Side-chain changes in a minibinder for a DUF2383 protein

The target is a DUF2383 domain-containing protein from Streptomycetaceae, possibly one domain of it: MLDNTNLRDLIRRWRATPESTAALFGEASDAIRATAATKERVLYPAVREADPSRAGLVDSVIAQNRRIEGFLSVAERLGPHGIGFQDEAQEAAAATDGLLVHERRDILPALDRLSPEERERLDDDYRTAWVDVSTKLAATRATRDPRGNTGTPGTADASH

The starting design is a 63-residue minibinder: MRRSSSLIELIEEQDQILREIATAIMGLPSDDPGRAEAALRRALEKWRRLPEETAAEVAERAQ

Predicted structure:
């Protein structure tokens, strides 16, 4: 956990790096989280119902999503210049890539067991959930770091 | 165009963009961090468009 001294060091390093890197990583984190949330809400339950023998595999990918989110949270707190950012960001990225491979190989084939009607309902539900999750994350990100309105620290309020 | 994209196609598009994001993240602390940032910007630009395209497909299906 960061204290005031460590936080000031991280802020100093962050200002030495272009602000866009931290914002880009935050968006990347949101993209990874949005996909996980959508799949956990809609896809994985459907896989578990369609093929109960894959329940252990579903549990495994959900657990890996929690690990990925942990790496992302630590990396975001450290910032692009923080000590340990590289390790945490790379762990998150590598774990994400591995999860996508695992999912394609071991999870998605269960969808072949769905009837055409079940597939159509899942398709609609997934797309609706994806739009909902993505919209909410974009709104949260925009509120936390409004674009263009805070580009001049120290003088922004004086120069409105 | 009717139901030209399937759930698998959407998931594969999401996963492809996520792989591009992951690859770019792993390159950020390189000797050429500008390249990794540019790659990340390109991947995120695709990502930002995907929900809009998906929302349009949802609306079209409701017709």
């Amino acid at each position: 956990m960061l204290d005031n001294t460590n936080l000031r060091d991280l802020i100093r390093r962050w200002r030495a790096t272009p602000e866009s890197t931290a914002a880009l990583f935050g968006e990347a984190s949101d993209a990874i989280r949005a996909t996980a949330a959508t799949k956990e809400r809609v896809l994985y339950p459907a896989v578990r119902e369609a093929d109960p023998s894959r329940a252990g595999l579903v549990d495994s990918v959900i657990a890996q999503n929690r690990r990925i989110e942990g790496f992302l949270s630590v990396a975001e707190r450290l910032g692009p210049h923080g000590i340990g950012f590289q390790d945490e960001a790379q762990e998150a990225a590598a774990a994400t890539d591995g999860l996508l491979v695992h999912e394609r190989r071991d999870i998605l084939p269960a969808l072949d067991r769905l009837s055409p009607e079940e597939r159509e309902r899942l398709d609609d539900d997934y797309r609706t959930a994806w739009v909902d999750v993505s919209t909410k994350l974009a709104a949260t990100r925009a509120t936390r770091d409004p674009r263009g309105n805070t580009g001049t620290p120290g003088t922004a309020d004086a120069s409105h | 165009m009717r139901r030209s994209s399937s759930l698998i196609e959407l998931i594969e598009e999401q996963d492809q963009i996520l792989r591009e994001i992951a690859t770019a993240i792993m390159g950020l602390p390189s000797d050429d961090p500008g390249r990794a940032e540019a790659a990340l910007r390109r991947a995120l630009e695709k990502w930002r468009r995907l929900p809009e395209e998906t929302a349009a497909e949802v609306a079209e299906r409701a017709q």

The binder lays two helices across a helical face of the target. The first covers nonpolar target residues such as Ala93, Leu100 and Leu108, and the second runs from target Leu24 past Trp130 to Arg127. All structures and binding outcomes here come from prediction, not measurement. Each variant is built on the best design so far, called the parent, and compared with it.

Assuming the binder acquires Glu37Gln, the complex is predicted to be about as stable as before. Both side chains, on the second helix, rest on target Leu24. The amide adds a hydrogen bond to target Thr21, to no evident benefit.

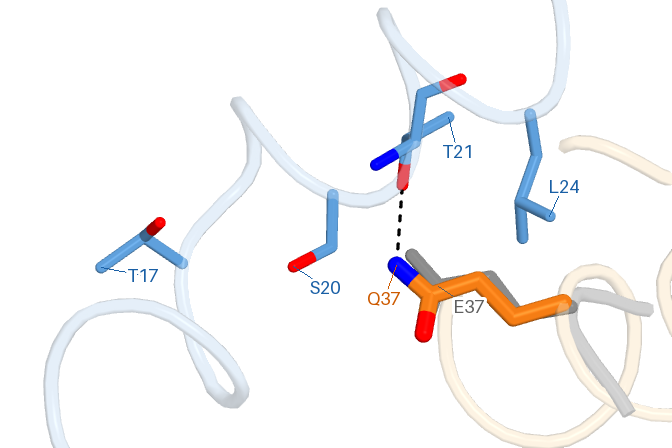
Glu37Gln near target Thr21 and Leu24, with the old side chain gray, the new one orange and target residues blue. In every panel, a dashed line is a polar contact in that particular model; some don't hold up in repeat predictions, and the text doesn't count them.

Following Trp47Val, predicted binding is reduced. The tryptophan, midway along the second helix, spans target Ala31 and Trp130, whereas valine reaches only Ala31. The large ring probably fills space that a short branched side chain leaves empty.

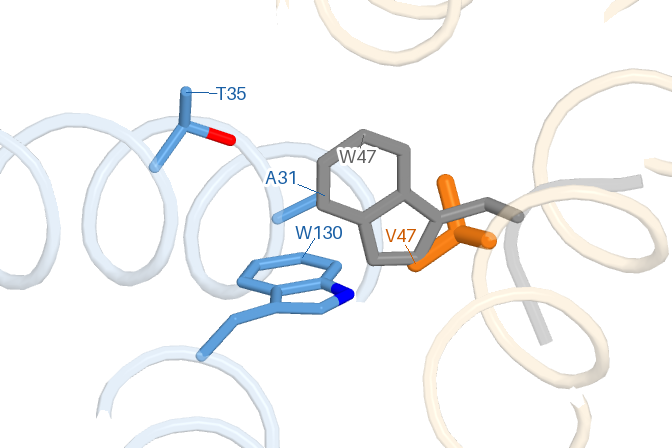
Trp47Val beside target Ala31, Thr35 and Trp130.

Introduced into this binder, Arg61Lys is computed to be neutral. Near the binder's C terminus, arginine forms salt bridges with target Asp123 and Asp124 but lies close to the positive Arg127. Lysine keeps only the Asp124 bridge and avoids the like charge, so loss and relief may cancel.

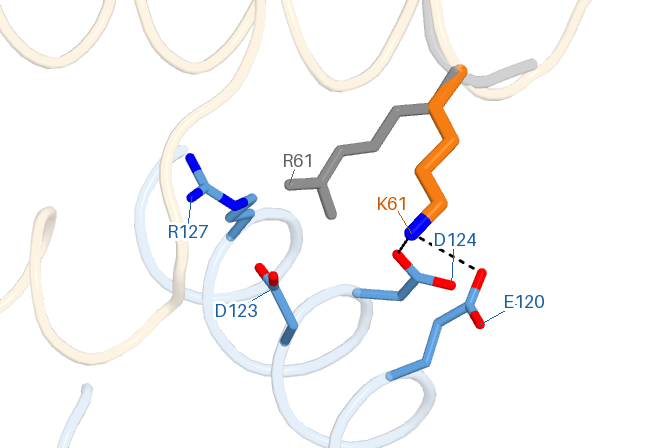
Arg61Lys among target Asp123, Asp124 and Arg127.

Leu7Met + Gln14Asn + Pro29Leu + Leu40Ile is expected to make the binder inferior to the parent. Met7 extends its reach to target Leu43 and Leu111, and Leu29 to target Gln90. However, the shorter Asn14 leaves target Tyr126 for a hydrogen bond with Thr35, and Ile40 only grazes target Leu24. These losses may outweigh the new packing, though no single change can be blamed.

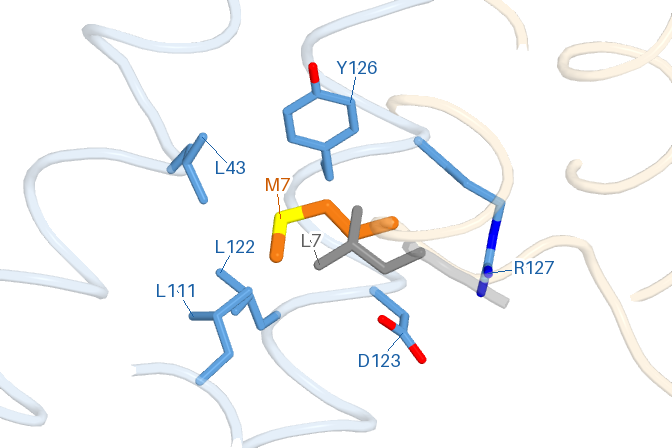
Leu7Met among target Leu43, Leu111, Leu122 and Tyr126.

With Glu37Thr, the modelled complex is about as stable as the parent's. Threonine lies against target Leu24 as glutamate does, which suggests that this contact needs neither a long side chain nor a charge.

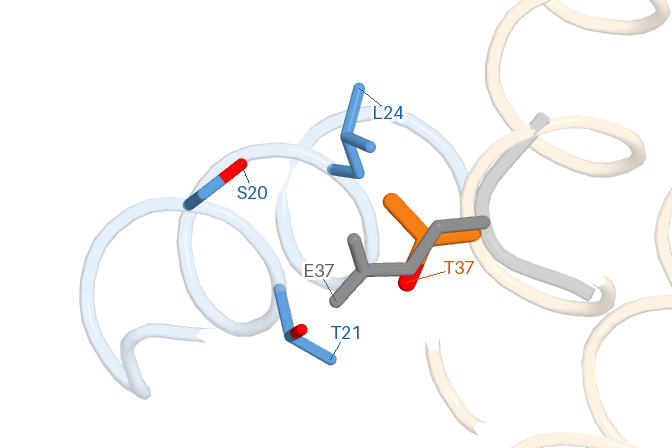
Glu37Thr near target Ser20, Thr21 and Leu24.

After Leu18Glu + Leu40Tyr + Arg41Tyr + Glu57Arg, predicted binding falls sharply. No reliable bound arrangement emerges, so only the parent's contacts offer clues. Leu18 sits among target Ala31, Ile32, Thr35 and Leu100, where burying a carboxylate would be costly. Arg57 would replace a salt bridge to target Arg127 with repulsion, and the tyrosines might crowd target Leu24. Any of these could contribute.

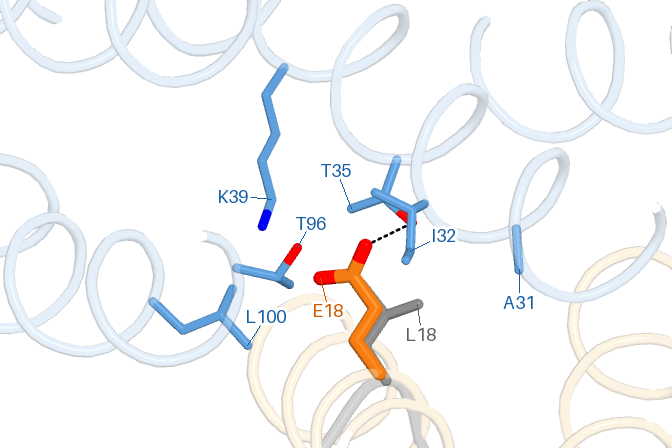
Leu18Glu with target Ala31, Ile32, Thr35 and Leu100.

The combination Gln14Leu + Ala22Gly + Glu37Arg + Glu57Asp is a predicted setback. Leu14 still touches target Tyr126 and Trp130 but cannot hydrogen-bond to the tyrosine. Gly22 nearly loses contact with target Ala93, and glycine also tends to destabilize helices. Arg37 gains a hydrogen bond to target Thr21 and Asp57 keeps the bridge to target Arg127, so the first two changes are the likelier causes.

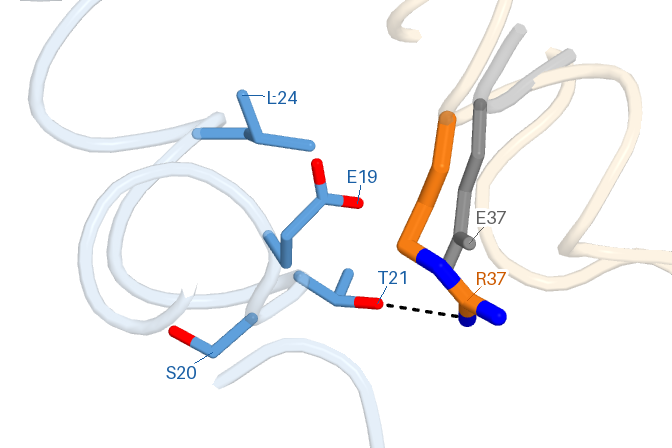
Glu37Arg near target Glu19, Thr21 and Leu24.

Ile21Leu leaves the binder on par with the parent in the prediction. Either isomer packs from the first helix onto target Ala28, which seems indifferent to where the side chain branches.

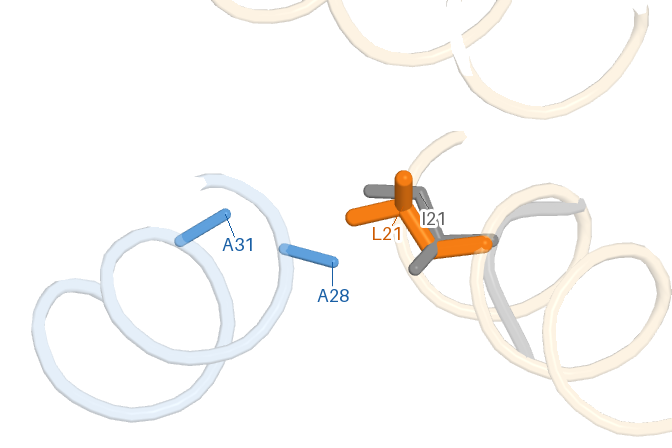
Ile21Leu facing target Ala28 and Ala31.

If the binder acquires Gln14Tyr, the complex is expected to be more stable. The ring packs on target Trp130, giving up glutamine's hydrogen bond and packing with Tyr126. Elsewhere on the first helix, Leu7 and Ile8 now reach target Leu111, and Leu18 reaches target Thr96. Aromatic contact and this reseating may together explain the gain. This variant becomes the parent.

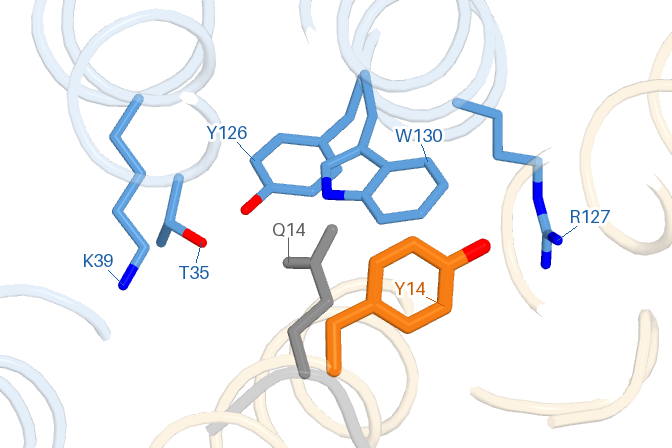
Gln14Tyr among target Thr35, Tyr126 and Trp130.

Following Leu50Tyr, modelled binding is weaker. In the new parent, Leu50 on the second helix packs against target Trp130, but tyrosine makes only glancing contact. The larger, flatter side chain apparently fits this spot less well.

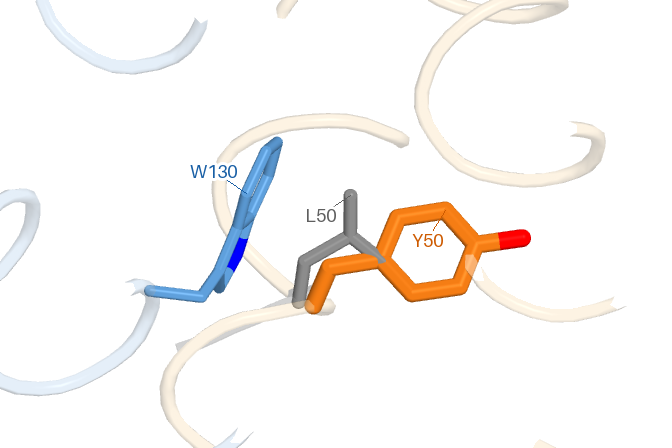
Leu50Tyr beside target Trp130.

Glu12Asp is a neutral change for predicted binding. The shorter acid, on the first helix, stops packing against target Arg104 but retains the salt bridge, so the lost packing appears dispensable.

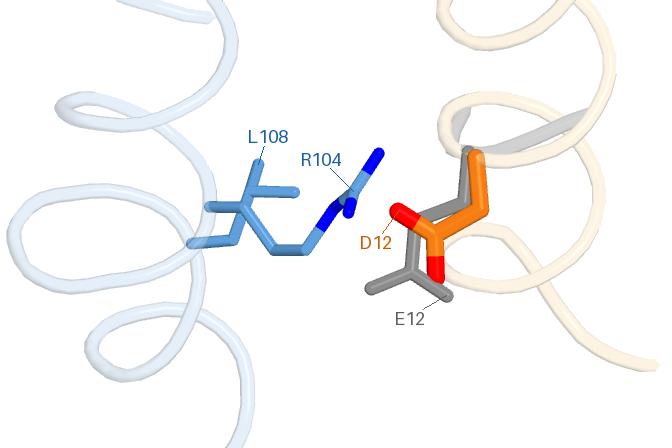
Glu12Asp near target Arg104 and Leu108.

Pro51Phe is computed to make the binder superior to the parent. Proline touches only target Trp130, while phenylalanine covers Trp130, Val131 and Ser134. The ring presumably buries more surface, and removing a proline may also steady the second helix. Phe51 joins Tyr14 in the new parent.

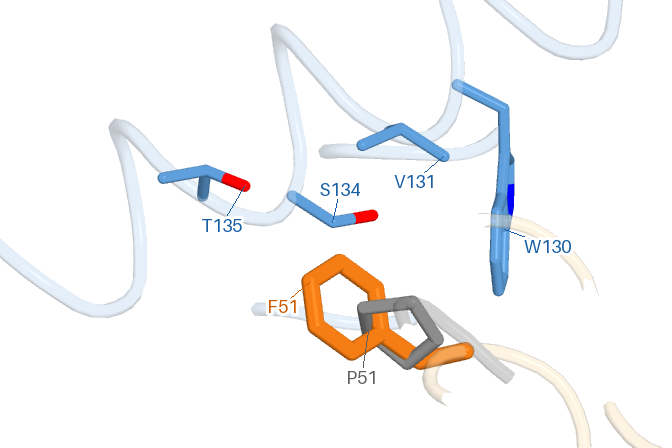
Pro51Phe against target Trp130, Val131 and Ser134.

Given Ile11Gln + Glu12Ala + Asp31Trp + Val58Ile, the complex is predicted to be far less stable. The binder's Ile11 packs among target Leu43, Leu108 and Tyr126, of which glutamine keeps only Leu108. Ala12 loses the bridge to target Arg104. Loop position 31 makes no lasting contact before or after, and Ile58 gains contacts, including target Val131. A polar amide in the nonpolar pocket is a plausible cause, but it is not tested alone.

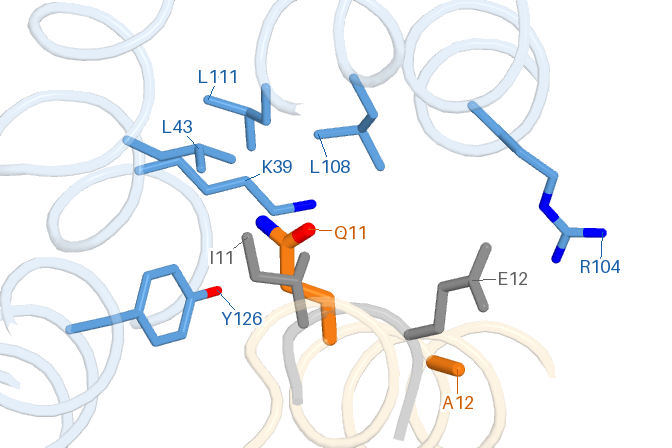
Ile11Gln + Glu12Ala near target Leu43, Arg104, Leu108 and Tyr126.

After Leu10Ile + Glu12Asp + Phe51Tyr + Ala55Asn, computed binding is essentially unaltered. Tyr51 preserves the ring's packing and adds a hydrogen bond to target Thr135. Ile10 keeps target Arg127 but loses Asp123, Asp12 still pairs with target Arg104, and Asn55 stays on target Val131. The main contacts survive, although small effects could be offsetting one another.

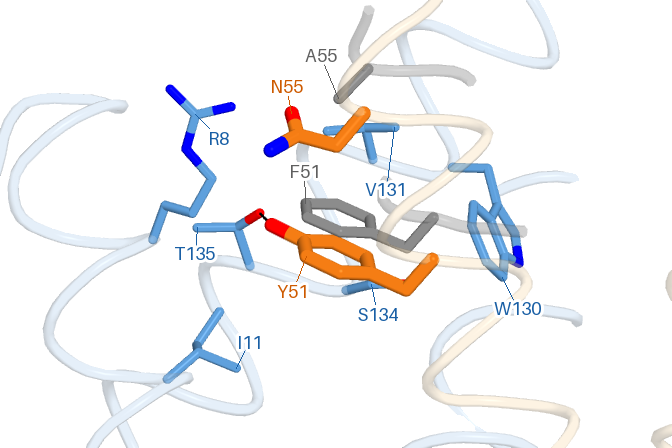
Phe51Tyr + Ala55Asn near target Trp130, Val131, Ser134 and Thr135.

Introduced together, Tyr14Gln + Pro29Asp + Glu52Ala + Ala55Gln is a predicted improvement. The restored Gln14 regains its hydrogen bond to target Tyr126. In the loop between the helices, Asp29 keeps proline's contact with target Gln86 and adds a hydrogen bond to Gln90, while the nearby Ile25 gains a backbone hydrogen bond with target Gln86. Gln55 remains on target Val131, and position 52 has no stable contact either way. The new polar contacts may help, but since Tyr14 alone outperformed glutamine earlier, the reversal cannot itself be credited. All four changes pass into the parent.

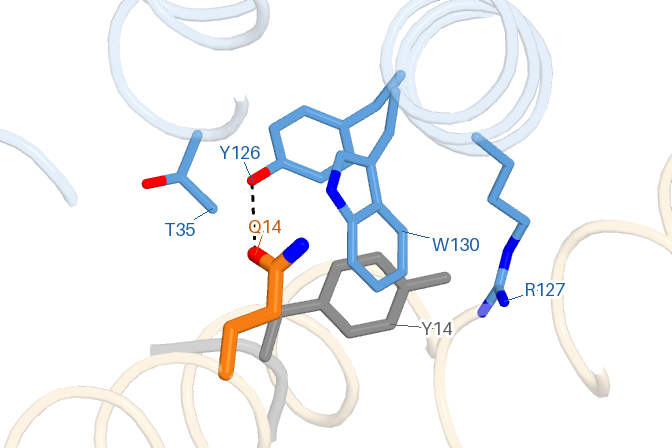
Tyr14Gln among target Thr35, Tyr126 and Trp130.

With Leu7Ala, the binder is expected to match the parent. Alanine, at the start of the first helix, loses target Tyr126 but still touches Leu122 and Asp123, and gains a backbone hydrogen bond with the latter. Bulk seems unnecessary here, and the parent keeps its leucine.

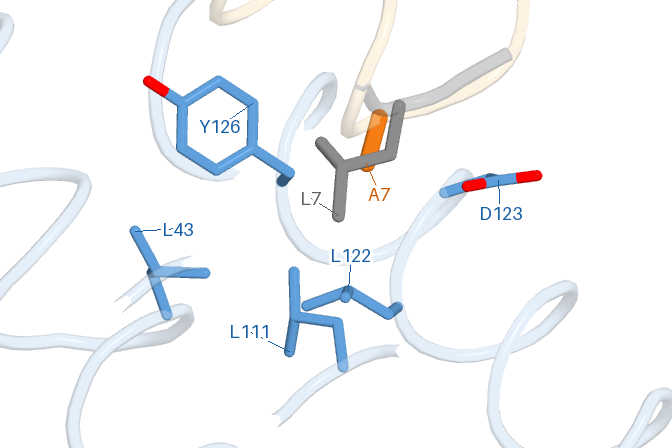
Leu7Ala near target Leu122, Asp123 and Tyr126.

The best design overall is the parent carrying Pro29Asp + Pro51Phe + Glu52Ala + Ala55Gln: MRRSSSLIELIEEQDQILREIATAIMGLDSDDPGRAEAALRRALEKWRRLFAETQAEVAERAQ

Its interface is modelled with confidence, and it is predicted to bind far better than the starting design.

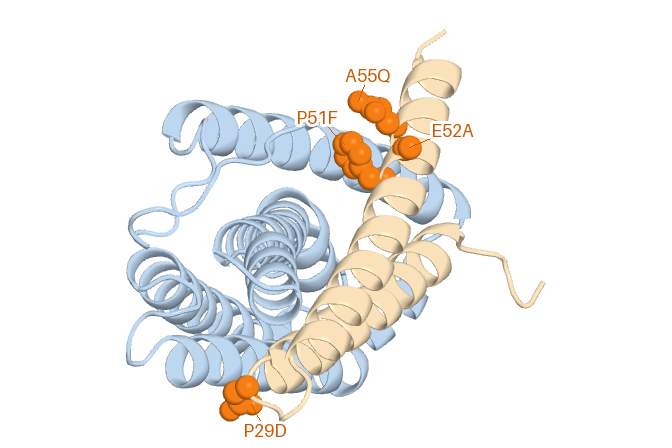
The final complex, with the target pale blue, the binder pale orange and side chains that differ from the start as orange spheres.

The predictions favor a binder that packs closely around target Trp130, with tryptophan at binder position 47, leucine at 50 and an aromatic ring at 51. Position 14 accepts tyrosine or a glutamine that reaches target Tyr126. On the evidence of combined changes only, positions 11 and 18 are best kept aliphatic, and position 22 should keep its methyl group. Around this core, the favored design places acids opposite target Lys39, Arg104 and Arg127, a base opposite Asp123 and Asp124, and a hydrogen-bonding residue at binder position 29. Binder positions 7, 12, 21, 37 and 61 tolerate the single changes tried. The predictions argue against valine at 47 and tyrosine at 50 and, less directly, against polar groups at 11 or 18 and a positive charge at 57.